How does a binder grip a helical surface on which acidic side chains, a few arginines and small nonpolar patches lie side by side? It has to cover the nonpolar parts while giving the charged groups either partners or access to water. This is the problem that a Sel1 repeat family protein from Halomonas poses for a 115-residue nanobody.

The target's sequence is: MHLFNKNLNAIILTALVAVAPQASAMASEDQTRIAQDIIRTLDAYAVYKMGQYDRAFGQYLDLAEDGSVQGMLNVANMYSTGKGIEQSDGKALNWYKKAAEAGNRLAMQQVANAYRQGNGVKKDMKRAEDWERRAQAVD

The starting nanobody is: QVQLQESGGGLVQPGGSLRLSCAASGSTPSRYSMGWYRQPPGKQREWVATIYRSGFISYADSVKGRFAISRDNAKNTVYLQMNDLKPEDTAVYYCNARVNFEQSWGQGTQVTVSS

Modelled complex:
Amino acid sequence: MHLFNKNLNAIILTALVAVAPQASAMASEDQTRIAQDIIRTLDAYAVYKMGQYDRAFGQYLDLAEDGSVQGMLNVANMYSTGKGIEQSDGKALNWYKKAAEAGNRLAMQQVANAYRQGNGVKKDMKRAEDWERRAQAVD
Amino acid sequence: QVQLQESGGGLVQPGGSLRLSCAASGSTPSRYSMGWYRQPPGKQREWVATIYRSGFISYADSVKGRFAISRDNAKNTVYLQMNDLKPEDTAVYYCNARVNFEQSWGQGTQVTVSS
Repeated sequence: MHLFNKNLNAIILTALVAVAPQASAMASEDQTRIAQDIIRTLDAYAVYKMGQYDRAFGQYLDLAEDGSVQGMLNVANMYSTGKGIEQSDGKALNWYKKAAEAGNRLAMQQVANAYRQGNGVKKDMKRAEDWERRAQAVD
Repeated sequence: QVQLQESGGGLVQPGGSLRLSCAASGSTPSRYSMGWYRQPPGKQREWVATIYRSGFISYADSVKGRFAISRDNAKNTVYLQMNDLKPEDTAVYYCNARVNFEQSWGQGTQVTVSS
């Protein structure tokens, strides 16, 4: 697996860039919730950067259970790396699948990788290819 | 809005134990991530422990193995059991409840560990 050594940082930072210029122009309840989820993600990332990994994991888990796709990705990555929680490819895959079902391309690629490598699931190249095609179809 | 009231602080010798309580009113603690923070004399407030809405629990490294956070939803109360207390645990202890970006704080309870 081309490791998520730096992927947690990249995943978190990507969400930050997408939202900041639009928050003040929008008054809708959905845009307010999106902005709040980004700020909660920033808080959890700050905790992660302080080395308080189990604390950051708990914050991301609350986000993920609230439906945040970014939270789901962060929880999956922390299970995959064993940061803040006992390492588990199976639990990482479960969370990547939830994010993939929400339409997230990166998550679909992670699910494909899991089937290709046999990480947390029996190796299955046909399913890996199917998931990779789904990821490419998202655009 | 949730309102929080801490109790259980006091003076204790090193190696002793205390149990702090945080009574919640206006809502149930299970709707919140509940935590304990402390402010040592002359220092900034620092995080101690959290019990998340999921039931996941985390502790600051300095208290792991000595402190235990728990939640009793029937009593609307969060506890901090503090064992093997050390002089560096001397602080005002605050209860915190968080959901999204809304936070509530208690008034604090003094814990003094001195021989």

All structures and outcomes here come from computation, not from experiment. Residues are numbered sequentially along each chain, without antibody conventions. Every substitution is in the binder, and each variant is built on and compared with the baseline, the best design so far.

Binder S58 rests against target D54 and R55, and binder Y59 grazes the same aspartate. If S58H and Y59L were made, would predicted binding suffer?

Yes, severely. The variant has no reliable modelled placement, so its contacts offer no explanation, and neither substitution can be blamed alone.

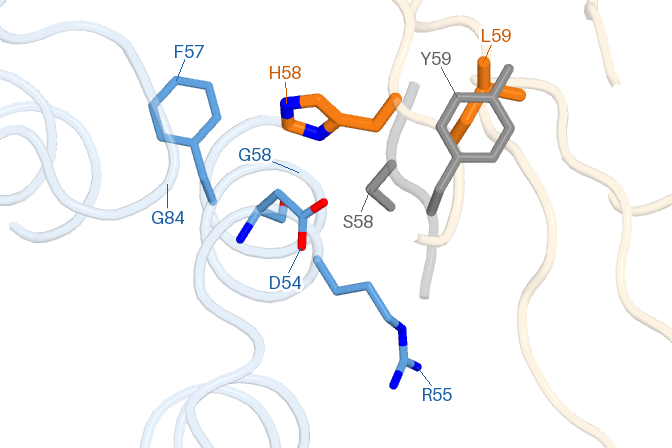
S58H and Y59L near target D54, R55 and F57, with old side chains gray, new ones orange and target residues blue. In every panel, a dashed line is a polar contact in that particular model; the text follows the consensus of the predictions, so the two can differ.

Binder F101, in CDR3, leans on target I39, while binder S58 meets target D54 and R55. Suppose someone claims that S58H with F101V makes a better binder. Do you agree?

You should disagree, as predicted binding is far worse and no dependable pose emerges. Histidine at binder position 58 is common to both failures, which makes it a suspect without proving the case.

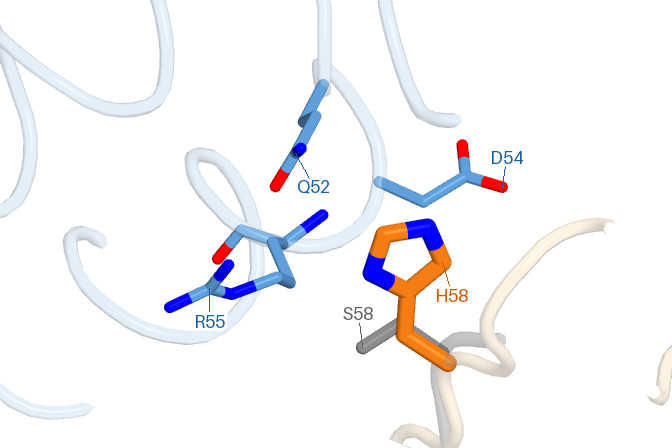
S58H beside target Q52, D54 and R55.

In CDR1, binder S33 hydrogen-bonds to target D62. Is the S33N variant predicted to bind more strongly than the baseline?

Yes, and it becomes the baseline. Asparagine keeps that bond, but binder Y37 loses its hydrogen bond to target R55, and binder Y52 and R53 stop packing against target D62. These contacts do not explain the gain.

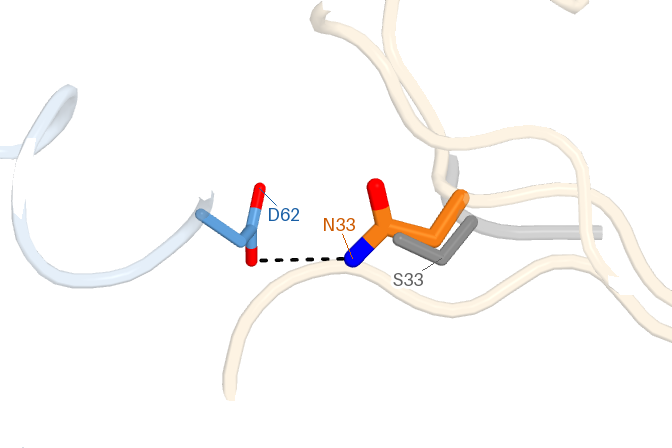
S33N beside target D62.

Binder Y52, in CDR2, lies over target G58 and Q59 and hydrogen-bonds to the backbone of target R55. With Y52R, would the modelled complex be more or less stable?

Much less stable. Arginine still covers target G58 and Q59, but drops the backbone bond and forms a salt bridge to target D62, while binder R53 loses its own. A flexible, charged chain probably replaces a flat ring poorly here, and competition for the aspartate may add to the cost.

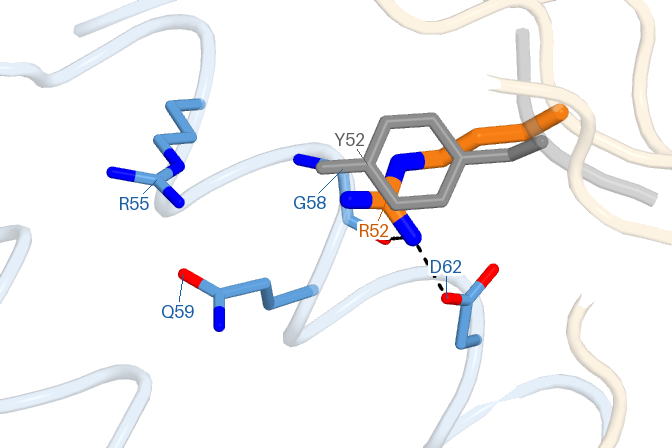
Y52R with target R55, G58, Q59 and D62.

Binder S54, also in CDR2, touches target L61. Is S54T bad news for binding?

Yes, predicted binding suffers. Threonine contacts target E65 as well as L61, but its extra methyl group may crowd a spot better suited to serine.

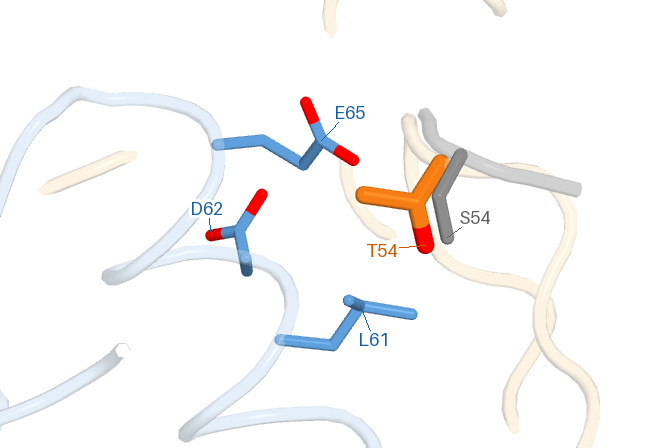
S54T near target L61, D62 and E65.

In the baseline, binder F101 sits against target Q36 and I39. Could you say whether F101Q is favourable for binding?

It is predicted to be neutral and is not kept. Glutamine only brushes target Q36, I39, R40 and D43, while binder N100 gains packing against target Q36. The ring appears to be dispensable.

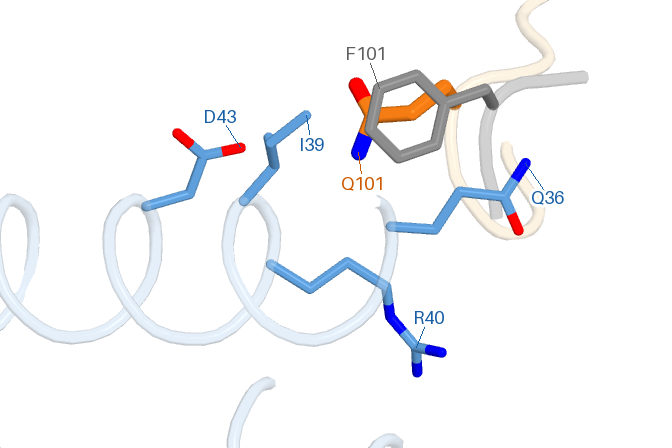
F101Q among target Q36, I39, R40 and D43.

Binder N33 hydrogen-bonds to target D62, and binder S54 touches target L61. If N33D and S54F were made together, would predicted binding suffer?

Yes, greatly, and the binder's placement becomes uncertain. Aspartate could repel target D62 and phenylalanine could be too bulky, but the two effects cannot be separated.

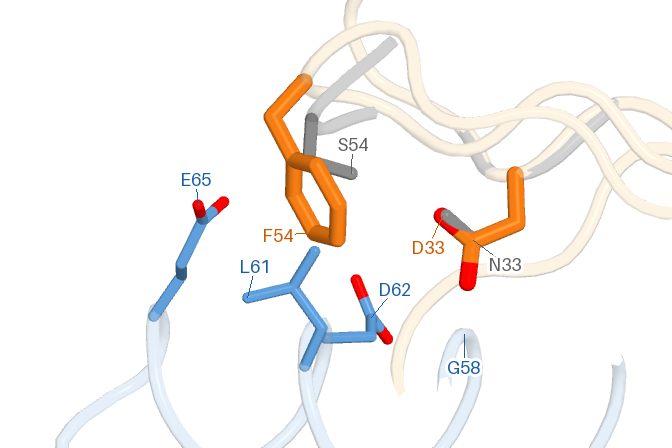
N33D and S54F laid onto the earlier design's pose, near target L61, D62 and E65.

The ring of binder F56, in CDR2, spans target D54, F57 and G58. Would you agree with the claim that F56V makes a better binder?

The prediction disagrees, giving much worse binding and no trustworthy pose. Valine is also nonpolar, but is probably too short to cover the same surface.

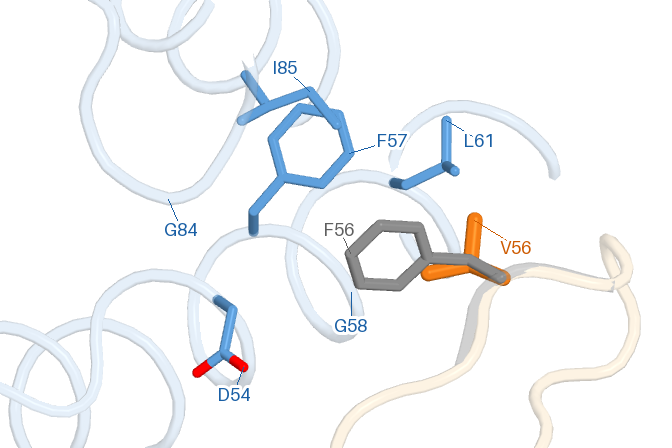
F56V laid onto the earlier design's pose, near target D54, F57, G58 and I85.

Binder S58, in CDR2, rests against target D54 and R55. Is the S58A variant expected to be a stronger binder than the baseline?

Yes, stronger, and S58A joins S33N in the baseline. Alanine keeps both contacts, binder F56 gains packing against target I85, and binder Y59 gains a backbone hydrogen bond with target D54. Shedding a hydroxyl that is costly to bury may let this stretch settle closer.

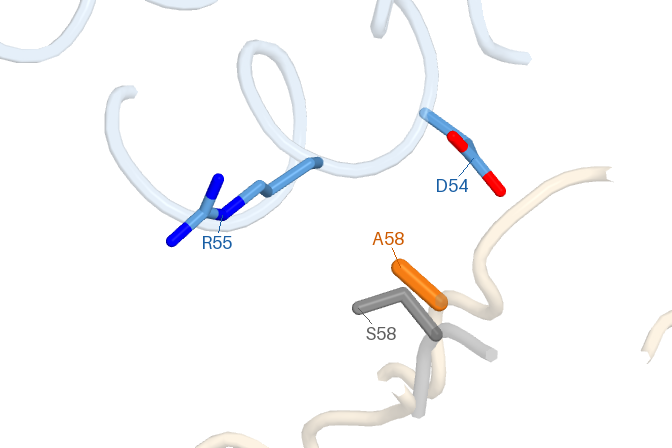
S58A beside target D54 and R55.

Binder N33 shares a hydrogen bond with the acidic target D62. If N33R went into the binder, would the modelled complex be more or less stable?

Far less stable. Arginine leaves that partner to form a salt bridge with target D43 and lie against target Q59. Binder R53 and S54 gain backbone hydrogen bonds with target D62, but binder W47, Y59 and F101 lose interactions with target Q52, D54 and Q36, respectively. The long side chain seems to shift the whole interface.

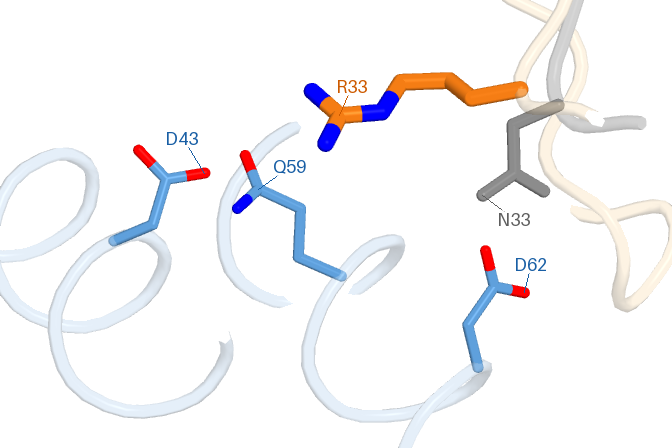
N33R with target D43, Q59 and D62.

In the baseline, binder N100 of CDR3 only skims target Q36 and R40. Is N100T bad news for binding?

No, predicted binding holds about steady, and the baseline stays. Threonine makes similarly faint contact with target R40 and D66, which suggests that little depends on this side chain.

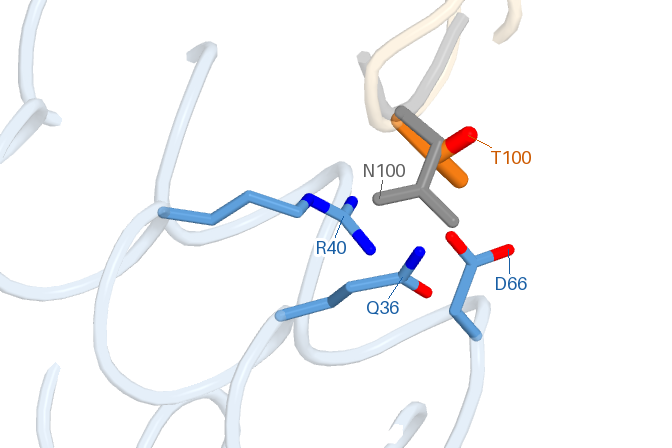
N100T near target Q36, R40 and D66.

Binder Y52 covers target G58 and Q59 and bonds to the backbone of target R55, while binder Y59 has a backbone hydrogen bond with target D54. Could you say whether Y52F with Y59H is favourable?

Yes, it is predicted to be favourable, and both enter the baseline. Phenylalanine keeps the packing without the hydrogen bond, histidine preserves the backbone bond, and binder F101 loses packing against target R40. The hydroxyl at binder position 52 thus seems unnecessary, though neither substitution can take sole credit.

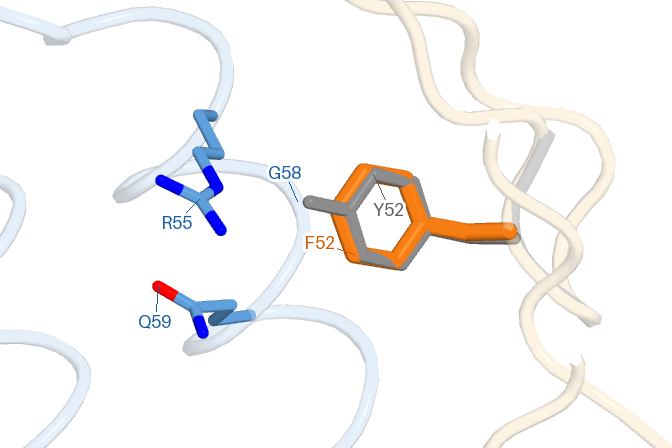
Y52F beside target R55, G58 and Q59.

Binder S54 still lies against target L61. If S54E were made, would predicted binding suffer?

Yes, badly, with no clear docking position. Glutamate is larger than serine and would bring negative charge near target D62 and E65, so crowding and repulsion are both plausible.

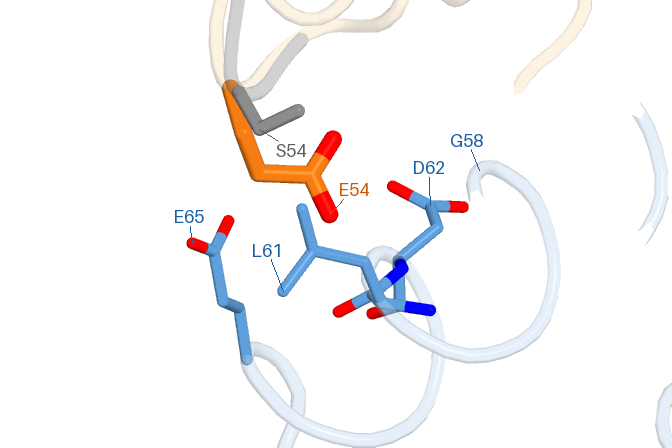
S54E laid onto the earlier design's pose, near target L61, D62 and E65.

Binder R53, in CDR2, forms salt bridges with target D62 and D66 but sits near the like charge of target R40. Someone claims that R53V improves binding. Do you agree?

You should disagree, since predicted binding is far weaker and the pose unreliable. The two salt bridges probably outweigh any repulsion from the target's arginine.

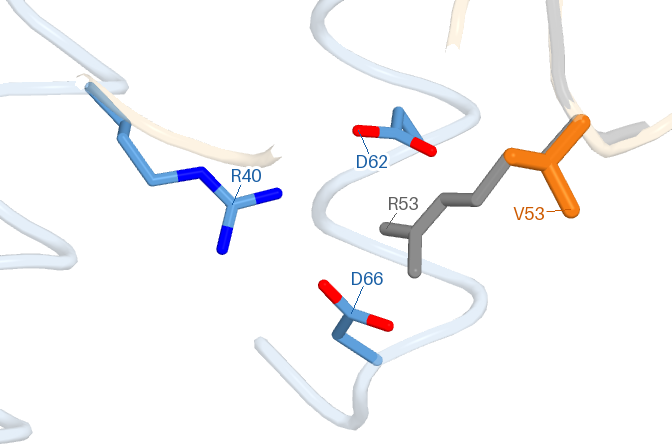
R53V laid onto the earlier design's pose, with target R40, D62 and D66.

Binder F52 presses on target G58 and Q59. Is the F52K variant predicted to bind more strongly than the baseline?

No, much more weakly, and it cannot be placed with confidence. As with arginine, a charged chain seems a poor cover for the flat patch that glycine leaves on the target's helix.

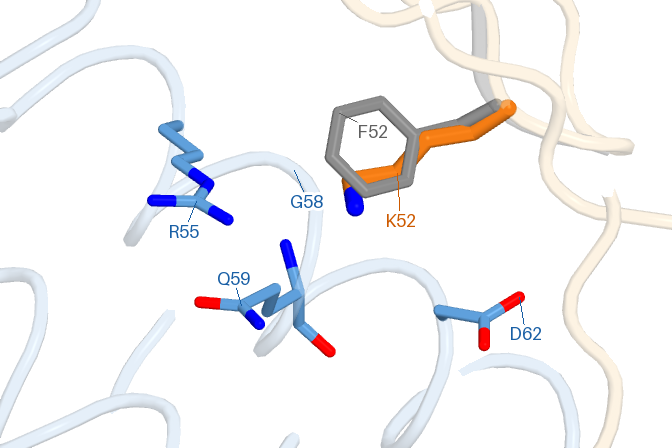
F52K laid onto the earlier design's pose, near target G58, Q59 and D62.

Binder F52 covers target G58 and Q59, and its neighbour R53 pairs with target D62 and D66. With F52M and R53K, would the modelled complex be more or less stable?

Much less stable, with no convincing pose. Nonpolar character and positive charge both survive, so the loss may reflect the missing ring, arginine's missing reach and hydrogen bonds, or both.

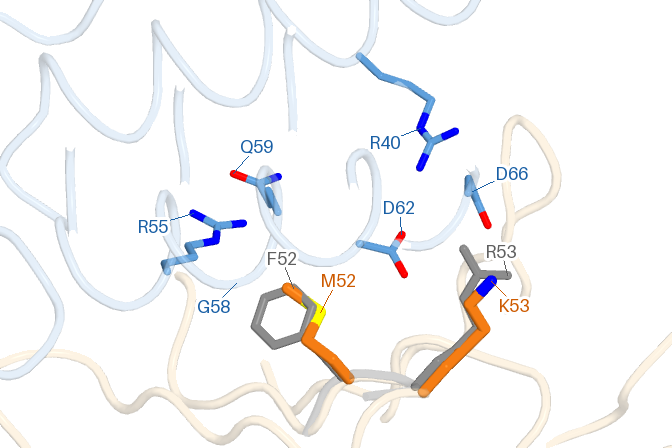
F52M and R53K laid onto the earlier design's pose, near target G58, Q59, D62 and D66.

Given that binder F52 contacts target G58 and Q59, is F52I bad news for binding?

Yes, predicted binding falls sharply, and the placement is uncertain. Being nonpolar is apparently not enough, perhaps because branched isoleucine cannot lie flat as a ring does.

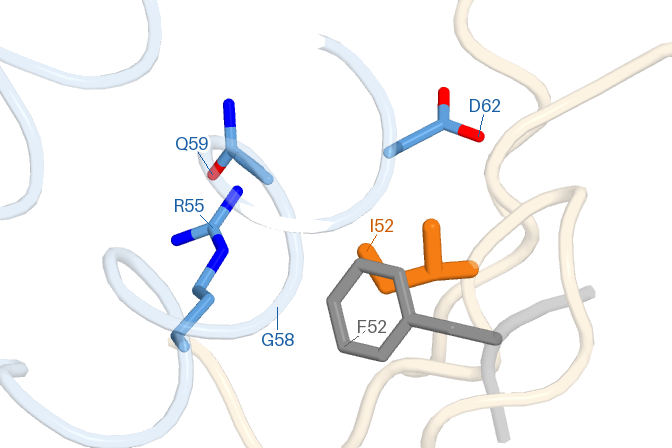
F52I near target R55, G58, Q59 and D62.

Binder A58 sits against target D54 and R55. Could you say whether A58Y is favourable for binding?

It is predicted to be strongly unfavourable, and no credible pose results. There is probably no room for a ring here, which would also fit both variants carrying S58H.

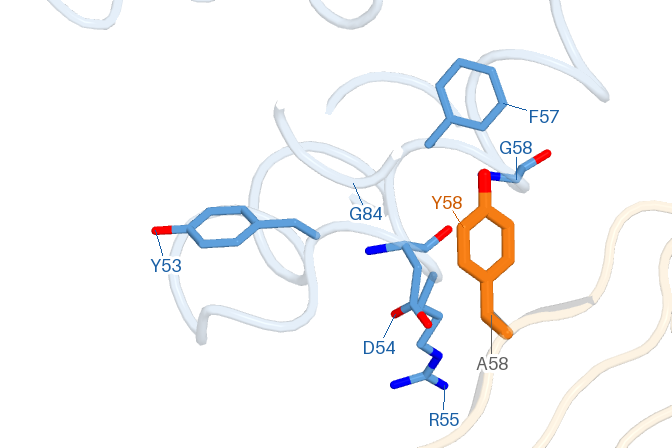
A58Y laid onto the earlier design's pose, near target D54, R55 and F57.

The best design overall carries S33N, Y52F, S58A and Y59H. It is predicted to bind far better than the starting nanobody, and its interface is modelled with confidence.

Its sequence is: QVQLQESGGGLVQPGGSLRLSCAASGSTPSRYNMGWYRQPPGKQREWVATIFRSGFIAHADSVKGRFAISRDNAKNTVYLQMNDLKPEDTAVYYCNARVNFEQSWGQGTQVTVSS

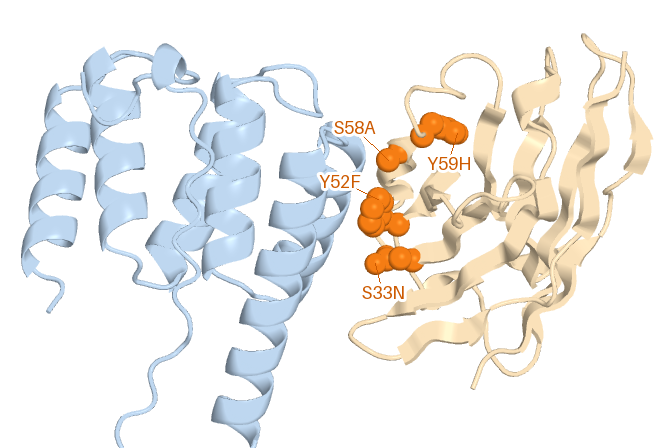
The whole final complex, with the target pale blue, the binder pale orange and the side chains that differ from the start as orange spheres.

For this target, the predictions favour an interface carried mainly by CDR2. Aromatic rings at binder positions 52 and 56 cover the helix around target G58, and arginine at binder position 53 pairs with target D62 and D66. Around them, the binder does best with small residues, serine at 54 and alanine at 58, and with asparagine at 33 to hydrogen-bond to target D62. Histidine at binder position 59 keeps a backbone bond with target D54, though its own benefit is unproven. Framework residues Y37, W47 and K64 add contacts that go untested, while CDR3 positions 100 and 101 each tolerate the one substitution tried.

The predictions argue against replacing either CDR2 phenylalanine with a non-aromatic side chain, giving up binder R53, enlarging binder positions 54 or 58, or putting arginine at binder position 33. Acidic as the site is, every variant that adds an arginine or lysine at a new position is predicted to bind much worse, even when a new salt bridge forms.